Target, an isochorismatase family protein from Kurthia: MNTILVIIDVQQKIMDVMYDTERSMNKMVQLIQGAKVVEWPIFLFEQYPKGLGPTAKEIQQLLPNIQPIAKTTFSAFENEEFKQTLRTFKQKPQIILCGIETHICVYQTAIQLLEAGYDVWCIAEATSARTSESQNIGLALIQQAGGKIANNELVLFNALKDAKHSKFKEISQLIK

Starting nanobody binder, numbered sequentially along its chain: EVQLVESGGGLVQAGGSLRLSCVASGISISHDIMAWYRQPPGNERDWVATIWGDDTDIADSVKGRFTVSRDNAKNTLYLQMNSLEPEDTATYYCWDVQIRIWGQGTLVTVSS

In silico complex, binder last:
């Protein structure tokens, strides 16, 4: 099964003004750690990093070899290299989506992916916005468009499928 | 240090075959999205092939002639090129899509 993690714009300067940043950062870290255990390819995006600075250190430390994809569009799906990569496989991958802001870049990315026929799973606890109201609006519209709203435990246990999976102990310890 | 090193290029007659290799060091590529691109003289880099897990896709211009594969034990990406044509003359690069690094390239020259 082909699953990818897409991380949207988790840059320190942007995170500094988000709602409940400590909790959402912890969940983003947990999701990335889980994605590494189950070996999902990871795509990391940054919004206008010349002006908005780099991805938060907590995330960079988990992804030392990944170079972020810079964008000025709100939707990451507008990136032609990323779009081309997704189009080259007969079986569309499942997209696990996280990042900020829930109602802007995350929302627009989710909608475009859904319109293109991808299976999109937005990880609610690993998204944020400047207000909880904006986060909830973004999640509601993603769900209305056919996206699945999930959390870390749900998608990581879906990847395992069976308690006999070789990675079960690692994922269980991570989630506790 | 993370590196991708291509090899296997050279001069070949039209209709011939070559196998290109891309050896990765400093990372495992076994679960990465890997691609081959080529840059004909004086032109932009063109996508040639992509591999992800067991899935592959090949550019229409070389479909049926080129195949991409991976040997996880050797941490190596391959491009098998058959029925080569002069239009296939280019520098061939491997690319790790997530890490976004290129190899140095290996030159393939196909003479008529």
């Amino acid at each position: 099964m082909n699953t990818i993690l897409v991380i949207i714009d988790v840059q320190q300067k942007i995170m500094d003004v988000m709602y409940d940043t400590e909790r959402s950062m912890n969940k983003m870290v947990q999701l990335i750690q889980g994605a590494k255990v189950v070996e999902w390819p990871i795509f990391l995006f940054e919004q206008y990093p010349k002006g908005l600075g780099p991805t938060a250190k907590e995330i960079q430390q988990l992804l030392p070899n990944i170079q972020p994809i810079a964008k000025t569009t709100f939707s990451a799906f507008e990136n032609e290299e990323f779009k081309q990569t997704l189009r080259t496989f007969k079986q569309k991958p499942q997209i696990i989506l996280c990042g900020i802001e829930t109602h802007i870049c995350v929302y627009q990315t989710a909608i475009q992916l859904l319109e293109a026929g991808y299976d999109v799973w937005c990880i609610a606890e690993a998204t944020s916005a400047r207000t909880s109201e904006s986060q909830n609006i973004g999640l509601a519209l993603i769900q209305q468009a056919g996206g699945k709203i999930a959390n870390n435990e749900l998608v990581l246990f879906n990847a395992l499928k069976d308690a006999k999976h070789s990675k079960f102990k690692e994922i269980s310890q991570l989630i506790k | 240090e993370v590196q991708l090193v291509e090899s296997g290029g050279g001069l070949v007659q039209a209709g011939g075959s070559l196998r290109l290799s891309c050896v990765a060091s400093g990372i495992s590529i076994s679960h990465d999205i890997m691609a081959w691109y080529r840059q004909p003289p004086g032109n932009e880099r063109d996508w040639v092939a992509t591999i992800w897990g067991d899935d592959t896709d090949i550019a229409d211009s070389v479909k049926g002639r080129f195949t991409v594969s991976r040997d996880n034990a050797k941490n190596t990406l391959y491009l098998q090129m058959n029925s080569l044509e002069p239009e296939d003359t280019a520098t061939y690069y491997c690319w790790d899509v997530q890490i976004r690094i290129w190899g140095q390239g290996t030159l393939v020259t196909v003479s008529s």

All structures and binding effects described here are computed predictions, not experimental measurements.

## Design 1

Binder His31 in CDR1 hydrogen-bonds to target Glu39, and binder Asp55 in CDR2 to target Asn2. Binder Arg100 in CDR3 lies against target Gln67 and Ile69, hydrogen-bonds to the Pro68 backbone and forms a salt bridge with Glu81. What does His31Phe/Asp55Ser/Arg100Tyr do?

Prediction: The calculation disfavors it, so the starting design remains the current lead. No reliable binding pose emerges. Lost polar interactions may be responsible, though no single mutation can be blamed.

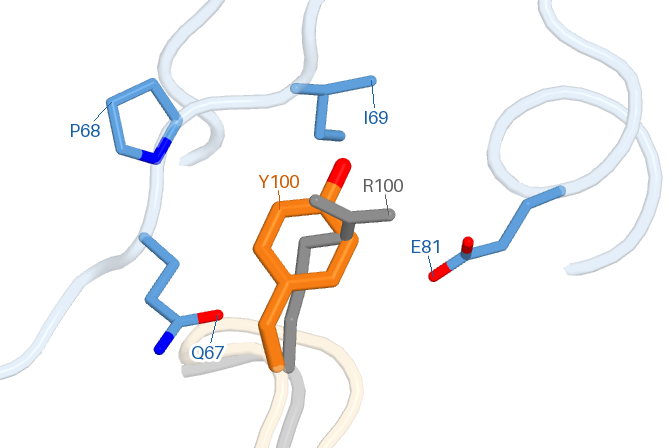
Arg100Tyr, overlaid on the earlier pose, with the old side chain gray, the new one orange and target Gln67, Pro68, Ile69 and Glu81 blue. Only one of the repeated predictions is pictured each time, with dashes for its possible hydrogen bonds; the discussion ignores those that don't recur across predictions.

## Design 2

Binder Trp52 in CDR2 covers target Asn2, Ile4, Pro41, Phe89 and Pro93. In CDR3, Ile99 touches target Asn65, and Arg100 pairs with target Glu81. How does Trp52Tyr/Ile99Asn/Arg100Ile fare?

Prediction: It is predicted to weaken binding. The binder's placement becomes uncertain, perhaps reflecting a smaller ring together with a missing positive charge.

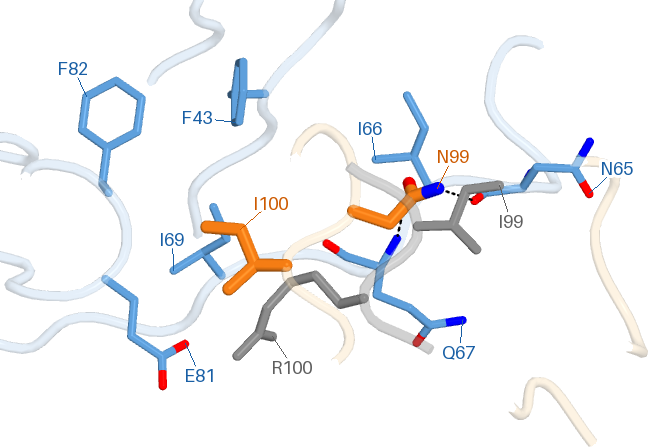
Arg100Ile and Ile99Asn near target Asn65, Gln67, Ile69 and Glu81.

## Design 3

Binder Asp55, Gln98 and Arg100 contact target Asn2, Pro41 and Glu81, respectively. What follows from Asp55Ser/Gln98Lys/Arg100Lys?

Prediction: This combination is disfavored and yields no dependable pose. Lysine keeps arginine's charge but lacks its flat, hydrogen-bonding guanidinium group, which could matter, as could the accompanying mutations.

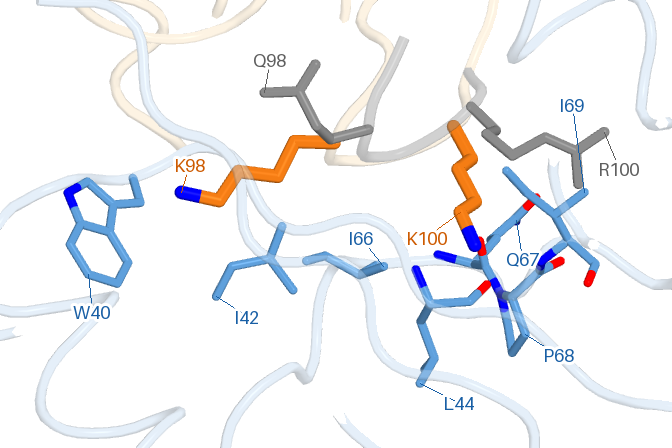
Arg100Lys and Gln98Lys, overlaid on the earlier pose, near target Ile42, Gln67 and Ile69.

## Design 4

Binder Ile33 in CDR1 nestles against target Pro41, Phe43 and Phe89. What is the effect of Ile33Trp?

Prediction: Weaker binding is expected. The model cannot place the binder confidently, suggesting that a bulky indole fits this hydrophobic patch less well than isoleucine.

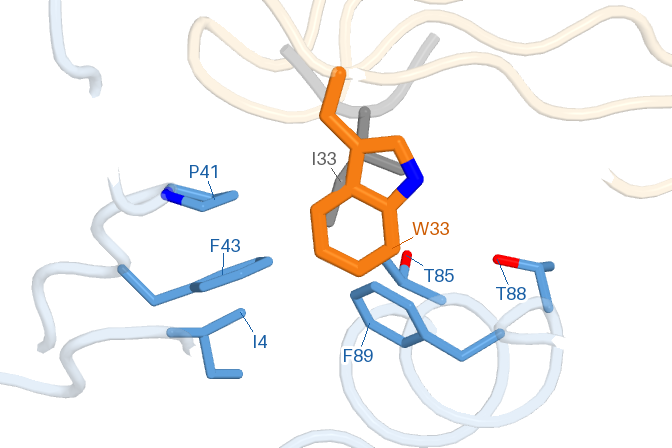
Ile33Trp among target Pro41, Phe43 and Phe89.

## Design 5

Binder Ile99 rests on target Asn65, while Asp32 in CDR1 and Ile101 in CDR3 make no lasting target contact. How does Asp32Asn/Ile99Ala/Ile101Leu compare?

Prediction: It is strongly favored and becomes the current lead. Binder Ala99 only grazes target Asn65 and Gln67, but binder Gln98 gains a backbone-to-backbone hydrogen bond with target Gln67. Binder Trp52 adds contact with target Thr3, while binder Thr50 leaves target Phe89. CDR3 may now settle better against the target backbone, though the mutations' contributions cannot be separated.

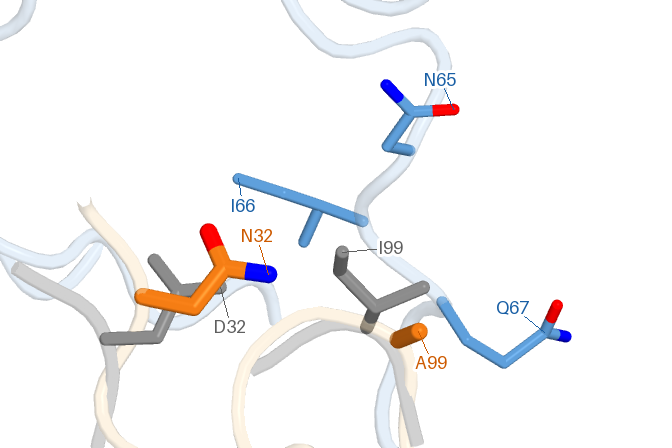
Ile99Ala and Asp32Asn beside target Asn65, Ile66 and Gln67.

## Design 6

Binder Ile27 in CDR1 leans on target Asn65. What happens with Ile27Tyr?

Prediction: Computed binding is essentially unchanged, and the current lead stays. Tyrosine touches the same residue, so its ring and hydroxyl apparently add little.

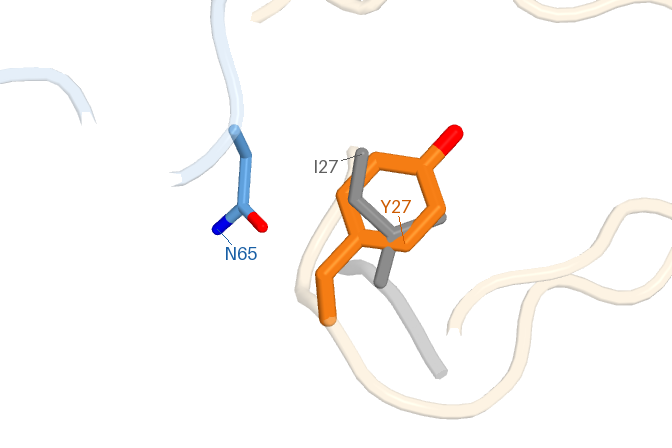
Ile27Tyr beside target Asn65.

## Design 7

Binder Asp55 now only brushes target Asn2, and Val97 in CDR3 sits against target Phe43 and Thr85. What does Asp55Pro/Val97Ile do?

Prediction: The calculation shows no clear preference, so neither mutation is kept. Proline and isoleucine reproduce the earlier contacts, suggesting that Asp55's charge is dispensable here and that binder position 97 has room for an extra carbon.

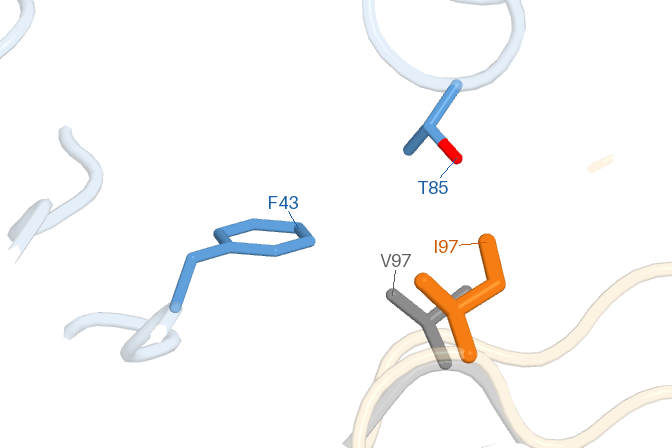
Val97Ile with target Phe43 and Thr85.

## Design 8

Binder Trp52 spans target Asn2, Thr3, Ile4, Pro41 and Phe89, while binder Val97 meets target Phe43 and Thr85. How does Trp52Ile/Val97Leu fare?

Prediction: Binding is predicted to weaken greatly. No trustworthy pose is found. Isoleucine probably cannot cover the indole's broad footprint, and leucine's different branching may also fit poorly.

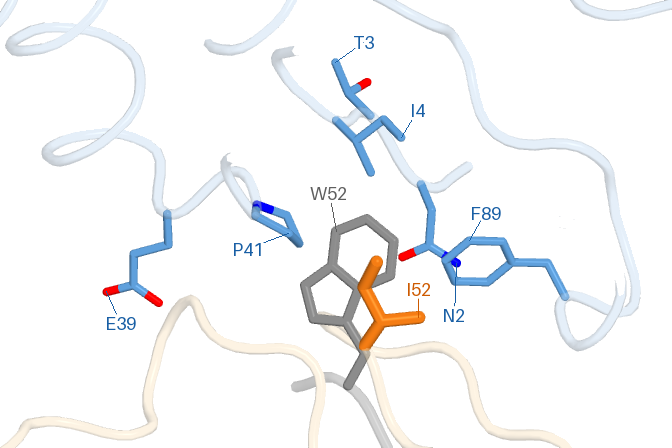
Trp52Ile near target Asn2, Ile4, Pro41 and Phe89.

## Design 9

Binder Gln98 shares a backbone hydrogen bond with target Gln67, and binder Arg100 engages target Gln67, Pro68, Ile69 and Glu81. What comes of Gln98Asn/Arg100Ser?

Prediction: The pair is strongly disfavored, and the binding geometry is unresolved. Short, neutral serine cannot replace the salt bridge, a plausible cause that this design does not isolate.

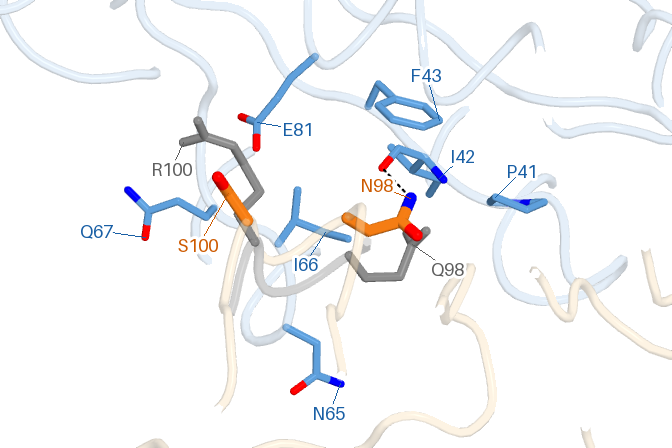
Gln98Asn and Arg100Ser near target Ile42, Gln67 and Glu81.

## Design 10

Binder Val97 contacts target Phe43 and Thr85, and binder Arg100 offsets the charge of target Glu81. What about Val97Tyr/Arg100Met?

Prediction: Much weaker binding is expected, with no convincing pose. Tyrosine may crowd the space valine fills, while methionine offers length without a positive charge.

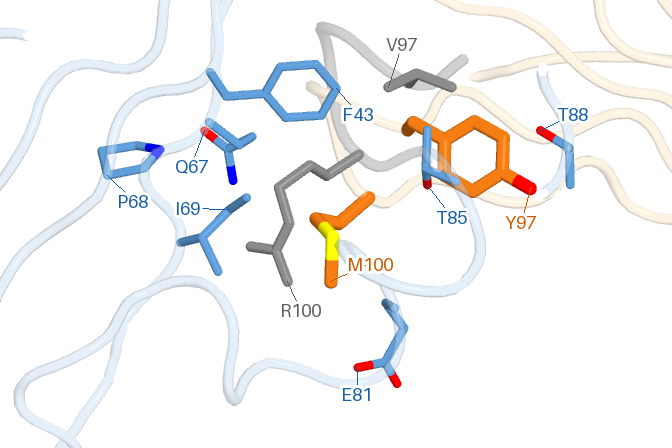
Arg100Met and Val97Tyr near target Phe43, Ile69, Glu81 and Thr85.

## Design 11

Binder Trp52 lies across the target's N-terminal residues, Pro41 and Phe89, and binder Val97 touches target Phe43 and Thr85. How does Trp52Phe/Val97Ile compare?

Prediction: The calculation disfavors it. Binder Phe52 reaches only target Pro41, binder Ile97 keeps valine's contacts, and binder Arg100 loses its hydrogen bond to the target Pro68 backbone. Since Val97Ile is tolerated in Design 7, the smaller ring is the likelier cause.

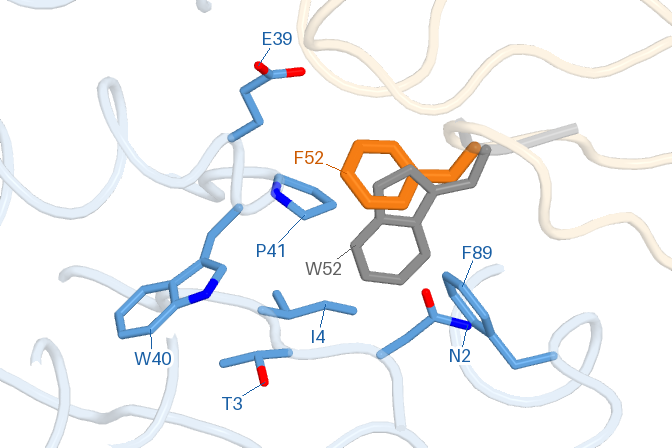
Trp52Phe with target Asn2, Ile4, Pro41 and Phe89.

## Design 12

Binder Thr56 in CDR2 has no persistent contact with the target. What does Thr56Ile do?

Prediction: It is predicted to strengthen binding greatly and becomes the current lead. Ile56 also stays off the target, although binder Thr50 regains contact with target Phe89. Direct contacts at the mutated position do not explain the gain; isoleucine may stabilize a useful CDR2 shape.

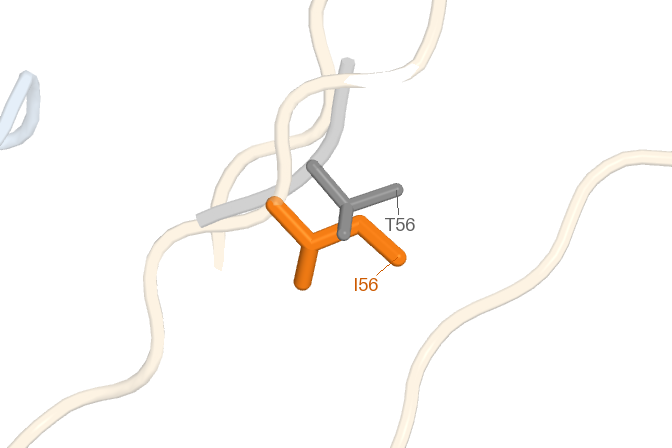
Thr56Ile, with no target residue near enough to draw.

## Design 13

Binder Ile33 sits on target Pro41, Phe43 and Phe89, and binder Asp55 hydrogen-bonds to target Asn2. Asp57 in CDR2 lies along target Thr88, Phe89 and Lys90, hydrogen-bonding to the Lys90 backbone. What follows from Ile33Arg/Asp55Gly/Asp57Leu?

Prediction: This design is heavily disfavored and cannot be positioned reliably. Placing a charge on a hydrophobic patch and removing the aspartates' hydrogen bonds could both contribute.

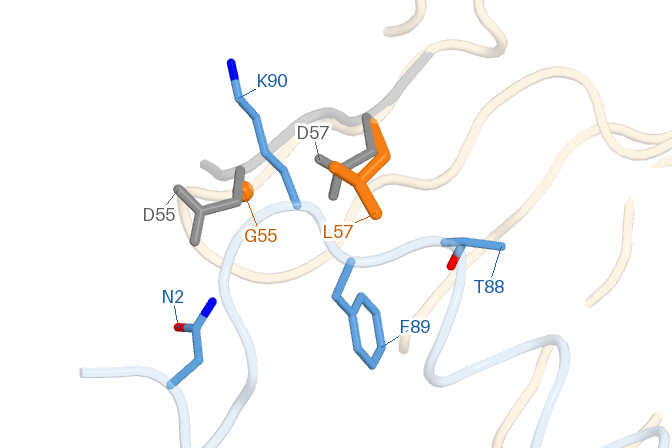
Asp57Leu and Asp55Gly, overlaid on the earlier pose, near target Asn2, Thr88, Phe89 and Lys90.

## Design 14

Binder Asp57 bonds to the target Lys90 backbone, binder Ala99 skims target Asn65 and Gln67, and binder Arg100 links target Pro68 and Glu81. How does Asp57Pro/Ala99Leu/Arg100His fare?

Prediction: Modelled binding weakens sharply. Binder Pro57 touches only target Thr88, and binder Asp55 shifts from target Asn2 to Phe89 and Lys90. Binder Leu99 meets target Asn65 and Ile66, while binder Ile27 loses its contact there. Binder His100 still touches target Gln67 and Ile69 but offers Glu81 only a hydrogen bond. The new contacts apparently cannot offset those lost.

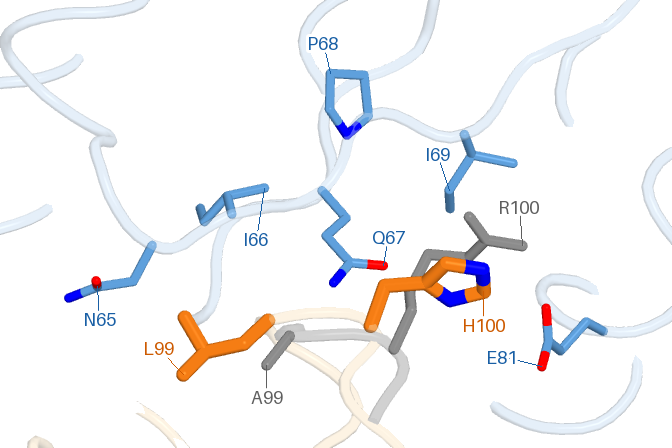
Arg100His and Ala99Leu near target Asn65, Ile66, Ile69 and Glu81.

## Design 15

Binder Arg100 stretches along target Gln67 and Ile69, bonding to the Pro68 backbone and pairing with Glu81. What does Arg100His do alone?

Prediction: It is strongly disfavored. Histidine makes only a hydrogen bond to target Glu81. Elsewhere, binder His31 loses its hydrogen bond to target Glu39, and binder Asp57 its packing against target Lys90. The shorter, mostly neutral histidine probably lacks the reach and charge this site rewards.

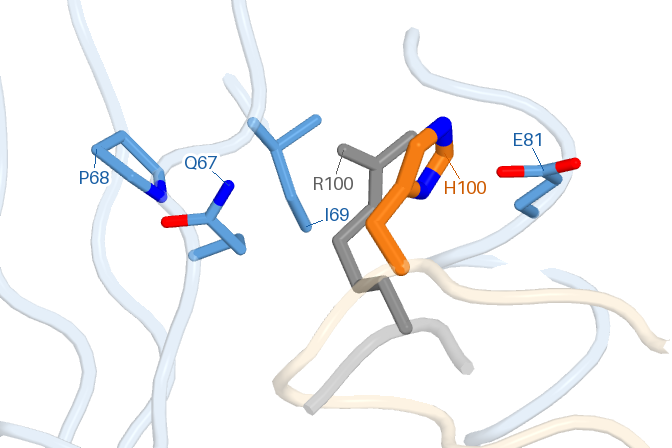
Arg100His with target Gln67, Pro68, Ile69 and Glu81.

## Design 16

Binder His31 touches and hydrogen-bonds to target Glu39. Binder Gln98 rests on target Ile66 and pairs its backbone with that of target Gln67. What is the effect of His31Leu/Gln98Asn?

Prediction: The calculation favors it, making it the current lead. Binder Leu31 lies against target Lys36 and Glu39, probably along their aliphatic stems. Binder Asn98 keeps the backbone pairing and adds a hydrogen bond to the target Ile42 backbone. Target Asn65 gains hydrogen bonds with the binder's Ser28 backbone and Asn32 side chain. Together these suggest a closer fit of CDR1 and CDR3.

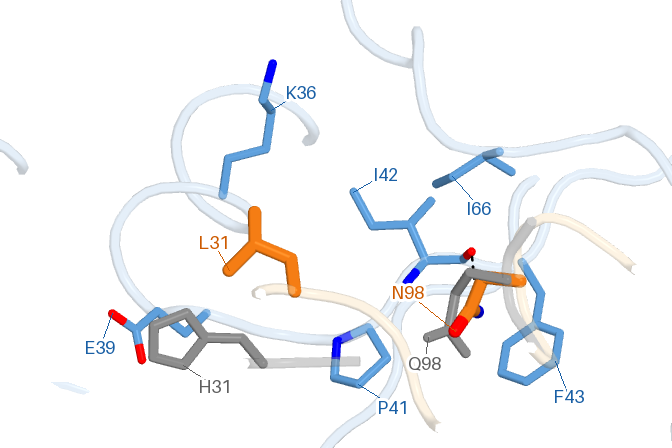
Gln98Asn and His31Leu near target Lys36, Glu39, Ile42 and Ile66.

## Design 17

Binder Asn98 hydrogen-bonds to the backbones of target Ile42 and Gln67. What happens with Asn98Gln, which restores the original residue?

Prediction: It is predicted to weaken binding, so Asn98 stays. Glutamine returns to target Ile66 and keeps the Gln67 bond but misses Ile42. Binder Ser28 and Asn32 lose their bonds to target Asn65, and binder Leu31 leaves target Lys36. The shorter amide seems to suit the target backbone and to help seat CDR1.

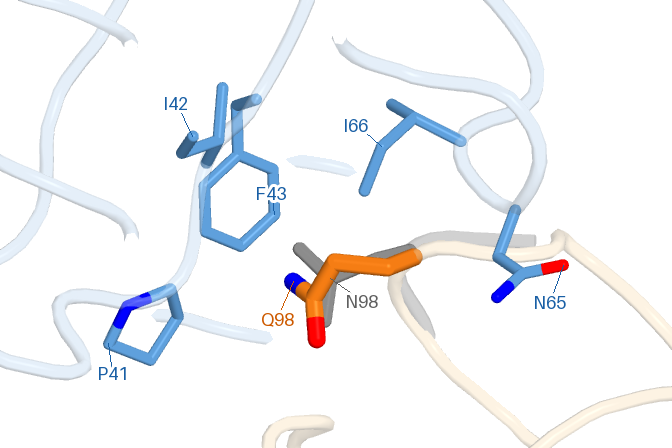
Asn98Gln near target Ile42, Asn65 and Ile66.

## Design 18

Binder Asn32 hydrogen-bonds to the target Asn65 backbone, and binder Val97 presses against target Phe43 and Thr85. How does Asn32Tyr/Val97Ser compare?

Prediction: The calculation strongly disfavors it and gives no well-defined pose. Tyrosine may be too large to replace the amide, and serine likely gives up hydrophobic packing.

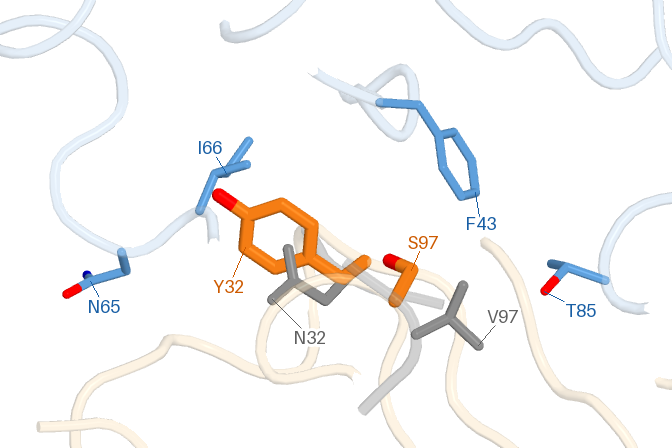
Val97Ser and Asn32Tyr near target Phe43, Asn65, Ile66 and Thr85.

## Which design is best overall?

Design 16 is strongly favored over the start and carries His31Leu/Asp32Asn/Thr56Ile/Gln98Asn/Ile99Ala/Ile101Leu. Its interface is modelled with confidence.

Final sequence: EVQLVESGGGLVQAGGSLRLSCVASGISISLNIMAWYRQPPGNERDWVATIWGDDIDIADSVKGRFTVSRDNAKNTLYLQMNSLEPEDTATYYCWDVNARLWGQGTLVTVSS

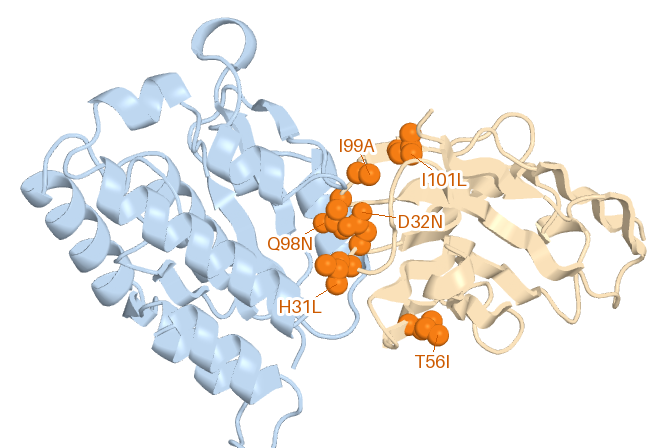
The final complex, with the target pale blue, the binder pale orange and side chains that differ from the start as orange spheres.

## What does this target want from a binder?

The predictions favor well-fitted hydrophobic cover for target Pro41, Phe43 and Phe89. The binder supplies it with a broad tryptophan at 52, isoleucine at 33 and a beta-branched valine or isoleucine at 97.

Around that patch, they favor precisely placed polar groups. Binder Arg100 reaches target Glu81 and the Pro68 backbone, while binder Asn98, Asn32 and Asp57 bond to the backbones of target Ile42, Asn65 and Lys90, respectively. Binder Ile56 is favored despite having no steady target contact. Binder Leu31, Asn32, Ala99 and Leu101 belong to favored combinations, but their individual value is unresolved.

The calculations argue against replacing binder Arg100, lengthening Asn98 or putting tryptophan at 33. With less certainty, because the mutations come in groups, they also discourage shrinking Trp52, placing a charge at 33, removing Asp57, or using leucine, tyrosine or serine at 97.